Mutations in a nanobody designed against a DUF4160 domain-containing protein

Target, a DUF4160 domain-containing protein from Hyphomicrobiales: MLKTGKRDADADASVLEGYRFFFYSADGLEPAHIHVVKDGKEAKLWLNDVSVAVNLGYNARELGEIIRKTREHRGAFMEAWNGYFGN

Starting nanobody (VHH): EVQLVESGGGLVQPGGSLRLSCTASGMDITKHTVGWYRQAPGNQRELAATIDSRGNTKYADSVKGRFTISRDKNTVYLQMNSLKPEDTAVYYCHLEKELMPGLYLIYWGQGTQVTVSS

This is the structural model for those sequences.
């Protein structure tokens, strides 16, 4: 059952099923993208079309979950990217 | 914008001590998770120590009891005692800023060399 109250505004990596999403501060000249890390595995996805640029260790099921979560939050991730890098 | 500048590295004998500093320009680091990673030649970069916005610390098992992380408003420190040759590495300052729940912005410093003579 989805909990909707207390955690809606405070979601973190544990709420996102242990996946950590991030940008590097040095990456602003690249097309918008997101890095995703869990359990020593890493992926990079382009935010424009949510395509996989790099996959280091995720299996197909895990990568499918990552793509789905990235699509769900794509608008917010793009807004954050543009807000930080000035696009 | 924000730069992380490390200092305090150098050459030290086994059993010696060093204190690393990392200054973050333009940021109150007490609001974020900050810390230190290290990379020896031929190895992947690994966590040494972090401290989060609530003051909770985390240490790699290999340094626990010998290293102590601390901070003030714009500087994070790593006190390294009882140094061993296996502590030889480039030490990188790391800052993790939450942009929104579940999304972070990662900063890395340029690194400072620590060499423990064999």
């Amino acid at each position: 059952m989805l909990k909707t109250g207390k955690r809606d505004a405070d979601a973190d990596a544990s709420v996102l099923e242990g996946y950590r999403f991030f940008f590097y501060s040095a990456d602003g000249l690249e097309p918008a993208h997101i890095h995703v890390v869990k359990d020593g595995k890493e992926a990079k996805l382009w935010l424009n079309d949510v395509s996989v640029a790099v996959n280091l260790g995720y299996n197909a099921r895990e990568l499918g979950e990552i793509i789905r979560k990235t699509r769900e939050h794509r608008g917010a991730f793009m807004e954050a990217w543009n807000g930080y890098f000035g696009n | 914008e924000v730069q992380l500048v490390e200092s305090g590295g150098g050459l030290v004998q086994p059993g010696g001590s060093l204190r690393l500093s990392c200054t973050a320009s333009g940021m109150d680091i007490t609001k974020h998770t900050v810390g230190w990673y290290r990379q020896a030649p031929g190895n992947q970069r690994e966590l040494a120590a972090t401290i989060d916005s609530r003051g909770n610390t985390k240490y790699a098992d290999s340094v626990k009891g010998r290293f102590t992380i601390s901070r003030d408003k714009n500087t994070v420190y790593l006190q390294m005692n009882s140094l061993k040759p296996e502590d030889t590495a480039v030490y990188y300052c790391h800052l993790e800023k939450e942009l929104m729940p579940g999304l972070y912005l990662i900063y890395w410093g340029q690194g400072t060399q620590v060499t423990v003579s064999s």

The site consists of a target strand running from R20 to Y24, the loop residue S25, the strand residue I34, and helical residues including A76, F77 and Y84. Both chains are numbered sequentially, with no antibody numbering scheme. All structures are computed, and effects on binding are estimated from them rather than measured.

In the starting model, the binder's CDR3 loop pairs with the target strand: G102, Y104 and I106 form backbone hydrogen bonds along target F21, F23 and S25. Between them, binder L103 and L105 rest on a largely aromatic surface, while binder E96 forms a salt bridge with target R20. Each variant is compared with the parent sequence, meaning the best design at that point.

The CDR3 mutation Y107→T is classified as affinity-enhancing in the prediction. The tyrosine lies against target S25 and hydrogen-bonds to target Y84. Threonine gives up that bond and forms one with S25, while a bond from the binder's I106 backbone to S25 is lost. A smaller polar residue may fit more easily beside this loop, although the exchange of bonds does not itself explain the gain. T107 is carried forward.

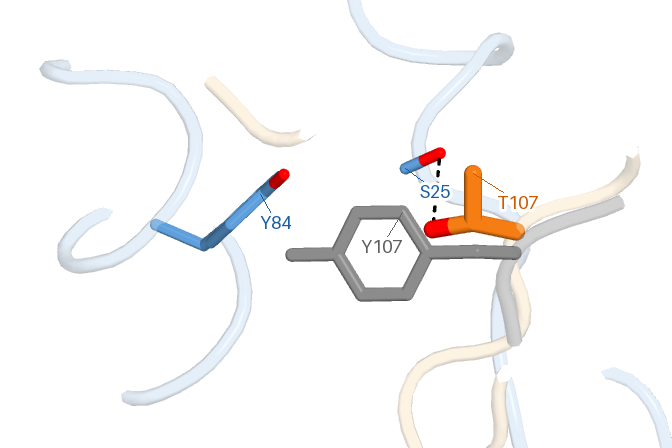
Y107→T beside target S25 and Y84, with the old side chain in gray, the new one in orange and target residues in blue. In every panel, a dashed line is a polar contact in that particular model; the description keeps to bonds found in a majority of the models.

If we introduce L103→S, we see much looser predicted binding. The leucine sits among target F21, F22, F23, I34 and F77, where strands and helix form a hydrophobic pocket. With serine, the binder cannot be placed reliably, plausibly because a short hydroxyl side chain leaves the pocket unfilled. L103 stays.

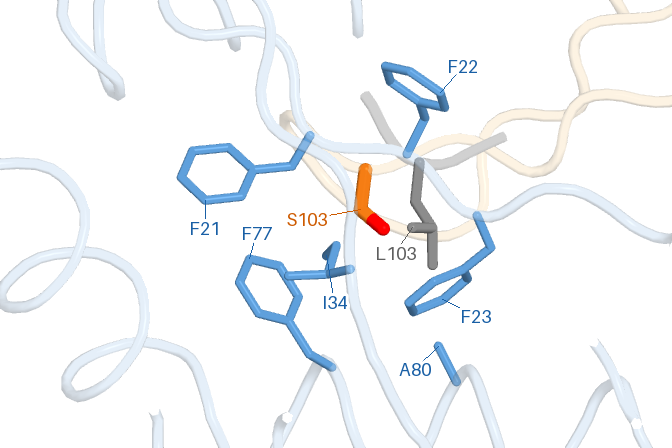
L103→S among target F21, F22, F23, I34, F77 and A80.

L103→I leaves the binder's modelled hold on the target looser than that of the parent sequence. Isoleucine touches target A76 and F77 on the helix but loses leucine's contacts with the strands, and binder M100 moves from target F77 to A80. The two side chains are equal in size and both hydrophobic, so shape is the likely cause: branching next to the backbone may limit reach into the pocket. The mutation is dropped.

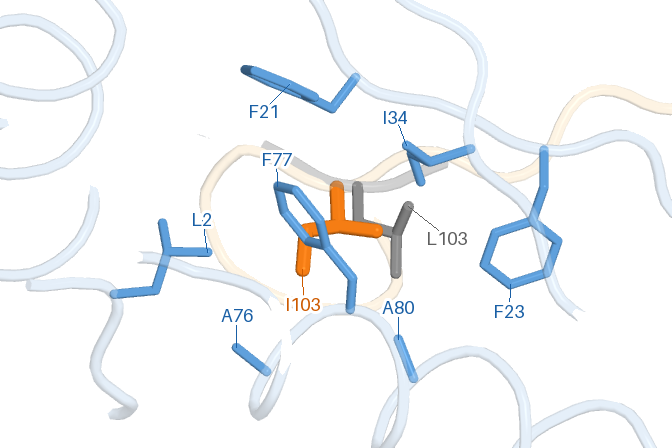
L103→I with target F21, F23, I34, A76, F77 and A80.

If L105→W is engineered into the binder, the target is expected to find it a far looser partner. Leucine at this position lies against target F23, S25 and Y84, between the end of the strand and the helix. The tryptophan variant yields no dependable arrangement of the complex, perhaps because its rigid double ring is too broad for that space. The parent sequence is unchanged.

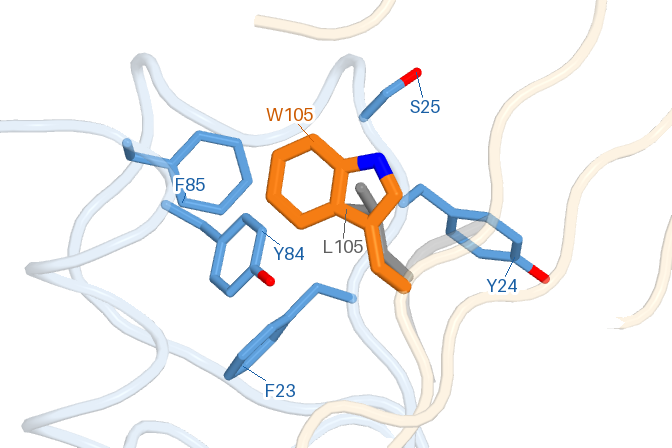
L105→W near target F23, Y24, S25, Y84 and F85.

The computed effect of L105→F on binding is strongly unfavorable. Phenylalanine still meets target S25 and Y84 but loses F23, and the hydrogen bond from binder T107 to S25 disappears. Taken with tryptophan, this suggests that aromatic rings fit poorly here despite the aromatic surroundings. Leucine is retained.

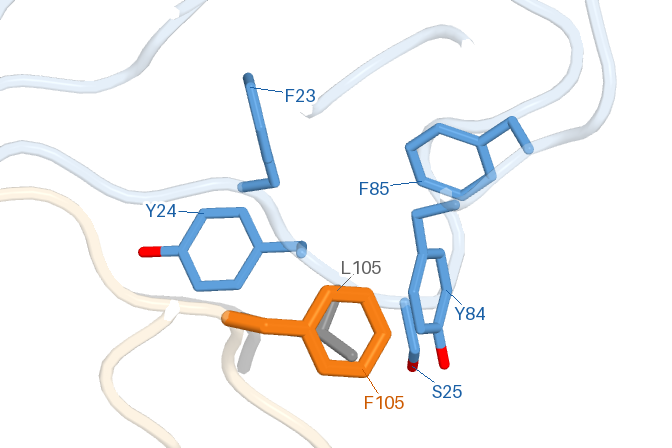
L105→F near target F23, Y24, S25, Y84 and F85.

L103→D is classified as severely affinity-reducing in the prediction. No trustworthy bound structure emerges to replace leucine's contacts with the pocket. Aspartate would bring a short, charged group among the target's phenylalanines, where shedding its water is probably costly. The variant is set aside.

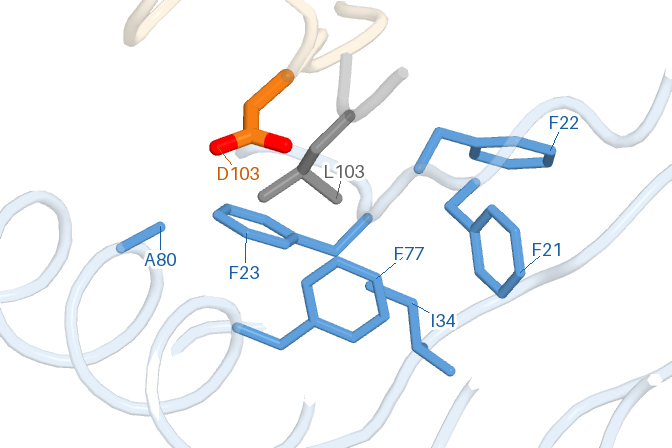
L103→D laid onto the pose of the parent sequence, with target F21, F22, F23, I34, F77 and A80.

Introducing L103→G gives much looser binding in the model. Glycine removes the side chain that reaches from target F21 and F23 across to F77, and the binder's position becomes uncertain. An empty pocket is the simplest reading, and added backbone flexibility may contribute. The parent sequence stands.

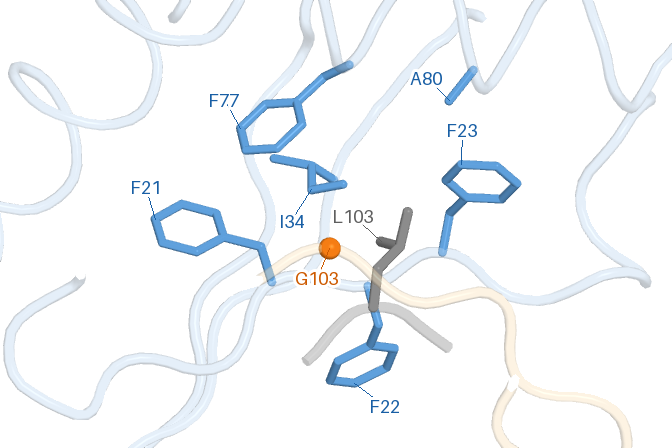
L103→G among target F21, F22, F23, I34, F77 and A80.

L103→R leaves the predicted hold on the target far weaker than that of the parent sequence. Arginine has ample length to replace leucine, yet the complex has no well-defined geometry. Size alone thus seems insufficient, presumably because the charged tip is ill suited to a nonpolar pocket. The mutation is not kept.

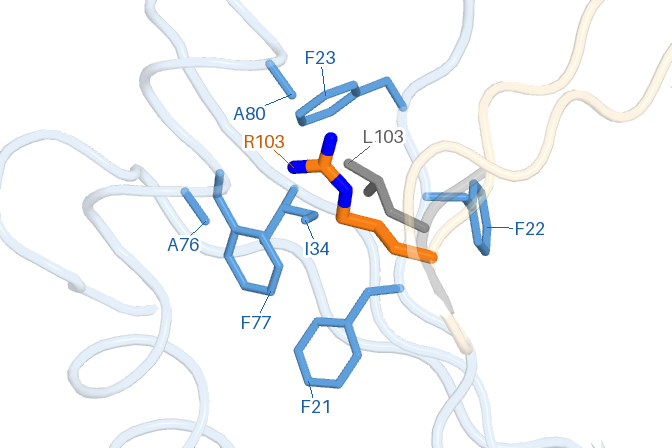
L103→R with target F21, F22, F23, I34, A76, F77 and A80.

With T107→Q built in, the binder is expected to be an essentially unchanged partner for the target. Glutamine remains against target S25 without threonine's hydrogen bond, and the binder shifts its position. That bond therefore appears dispensable, and the earlier gain may owe more to replacing the tyrosine ring. T107 remains in the parent sequence.

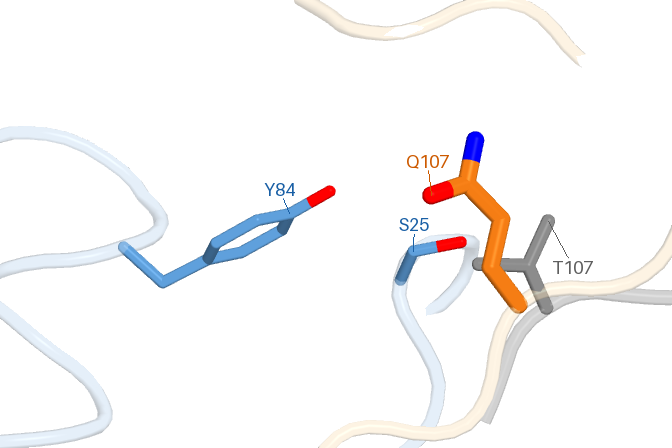
T107→Q beside target S25 and Y84.

For L105→P, the predicted effect on binding is strongly unfavorable. Leucine contacts target F23, S25 and Y84, whereas the proline variant cannot be positioned with confidence. Proline restricts the backbone and could distort the strand pairing made on either side by binder Y104 and I106. It is discarded.

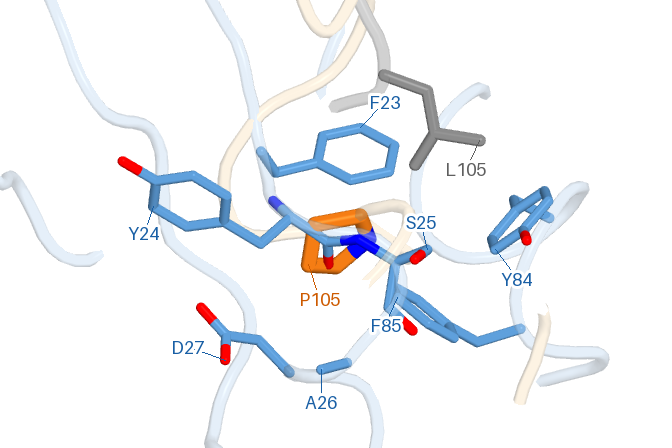
L105→P laid onto the pose of the parent sequence, with target F23 to D27, Y84 and F85.

I106→F is classified as roughly affinity-neutral in the model. Like isoleucine, phenylalanine lies on target F22 and Y24 and makes backbone hydrogen bonds to F23 and S25. The binder settles differently, and its L103 loses contact with target F22. This face of the strand seems to accept either hydrophobic shape without rewarding the larger one, and I106 stays.

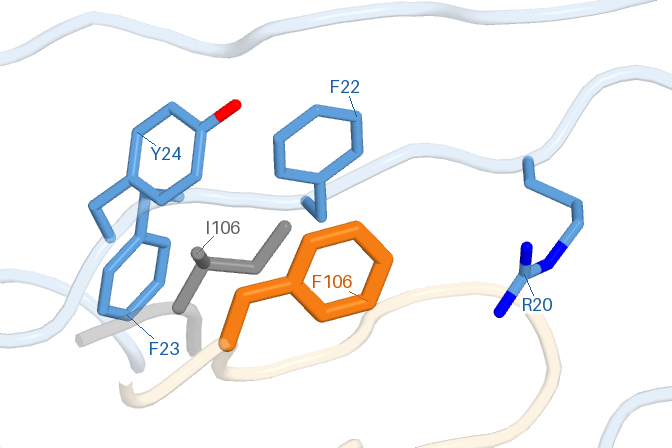
I106→F against target R20, F22, F23 and Y24.

If we introduce L105→R, the prediction shows tighter binding. Arginine touches the same target residues as leucine, namely F23, S25 and Y84. Elsewhere, binder M100 loses target F77, and binder L103 loses target F22 and F23, so the contacts do not account for the improvement. Possibly a flexible chain fits where rings do not, while leaving its charged end in water. R105 joins the parent sequence.

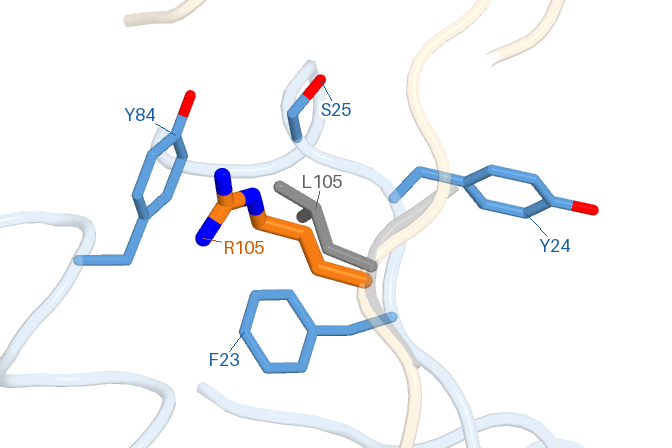
L105→R near target F23, Y24, S25 and Y84.

L103→D, now made alongside R105, leaves the modelled hold on the target far looser. In this parent sequence leucine contacts target F21, I34 and F77, and aspartate again gives no reliable complex. The nearby positive charge apparently does not compensate for placing a carboxylate in the pocket. The mutation is dropped.

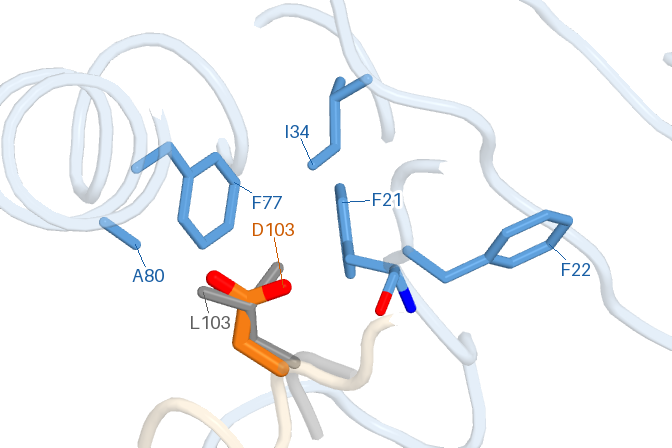
L103→D laid onto the pose of the parent sequence, with target F21, F22, I34, F77 and A80.

If Y104→W is engineered in, the target is predicted to bind the nanobody about as well as before. Tryptophan preserves tyrosine's contact with target R20 and its backbone hydrogen bonds to F21 and F23. Binder M100 regains target F77 and binder R105 gains a hydrogen bond to target S25, with no clear net benefit. Either ring seems an adequate surface for R20, and Y104 is retained.

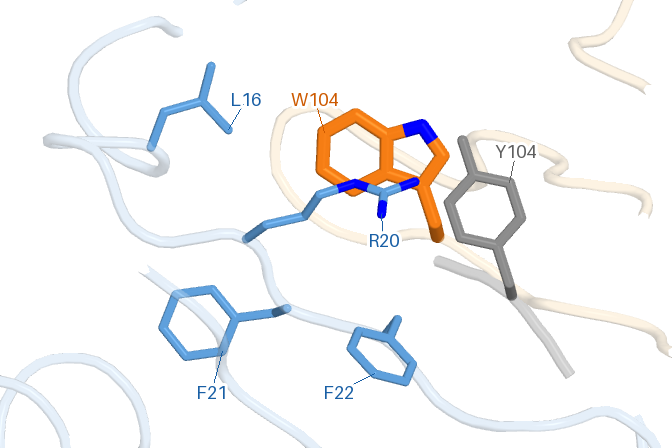
Y104→W beside target L16, R20, F21 and F22.

The computed effect of L103→F on binding is favorable. Phenylalanine keeps leucine's contacts with target F21, I34 and F77, recovers F22 and F23, and reaches A80 on the helix. A larger nonpolar side chain probably fills this aromatic pocket more completely, consistent with the losses for small, charged and β-branched replacements. F103 is carried forward.

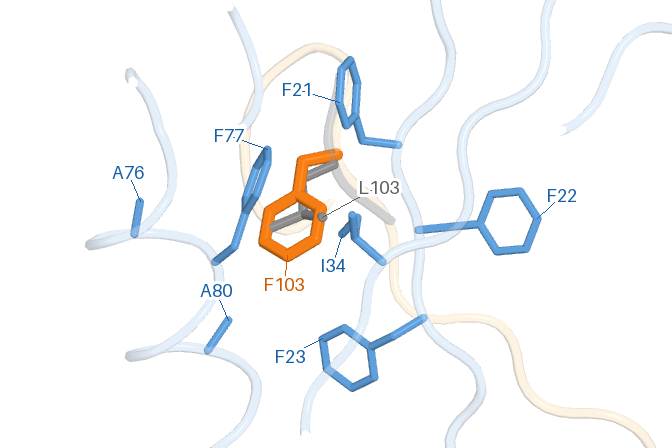
L103→F among target F21, F22, F23, I34, A76, F77 and A80.

Y104→I is classified as affinity-reducing in the prediction. The backbone hydrogen bonds to target F21 and F23 persist, but the side chain trades target R20 for F22. Since tyrosine and tryptophan both reach R20 and perform alike, an aromatic face against that arginine is probably what isoleucine lacks. Y104 stays.

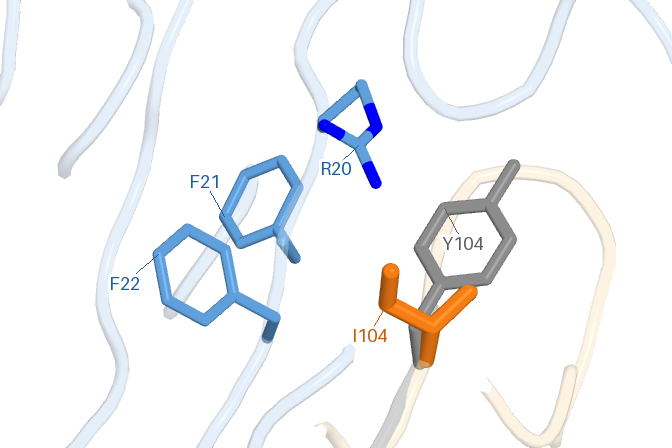
Y104→I beside target R20, F21 and F22.

The best design overall is L103→F/L105→R/Y107→T, which has a confidently modelled interface and is predicted to bind far better than the starting nanobody.

Final sequence: EVQLVESGGGLVQPGGSLRLSCTASGMDITKHTVGWYRQAPGNQRELAATIDSRGNTKYADSVKGRFTISRDKNTVYLQMNSLKPEDTAVYYCHLEKELMPGFYRITWGQGTQVTVSS

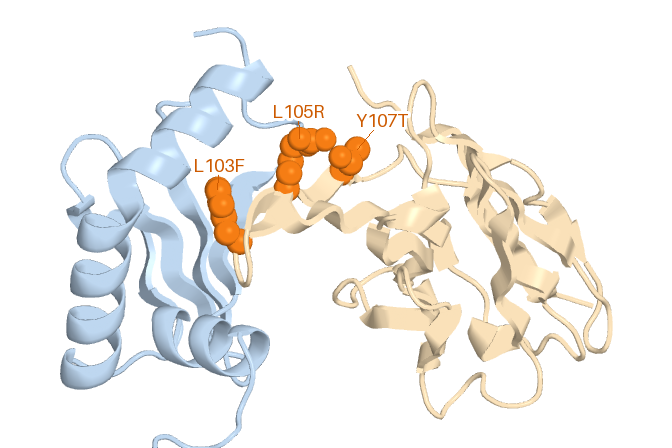
The final complex, with the target in pale blue, the binder in pale orange and the side chains that differ from the start as orange spheres.

The predictions favor a binder whose CDR3 pairs with the target strand through the backbones of G102, Y104 and I106. Around this core, binder E96 forms a salt bridge with target R20, and binder L99, M100 and the framework residue W108 rest on target F23, H73 and Y24, respectively. These four supporting positions are untested by mutation.

Among binder side chains, the models favor a large hydrophobic residue at 103, with phenylalanine the best tried, and an aromatic ring at 104 against target R20. Position 105 does best with a flexible chain, arginine ahead of leucine. Position 106 accepts isoleucine or phenylalanine over target F22 and Y24, and 107 prefers threonine or glutamine to tyrosine beside target S25. The predictions argue against small, charged or β-branched residues at 103, isoleucine at 104, and aromatic rings or proline at 105.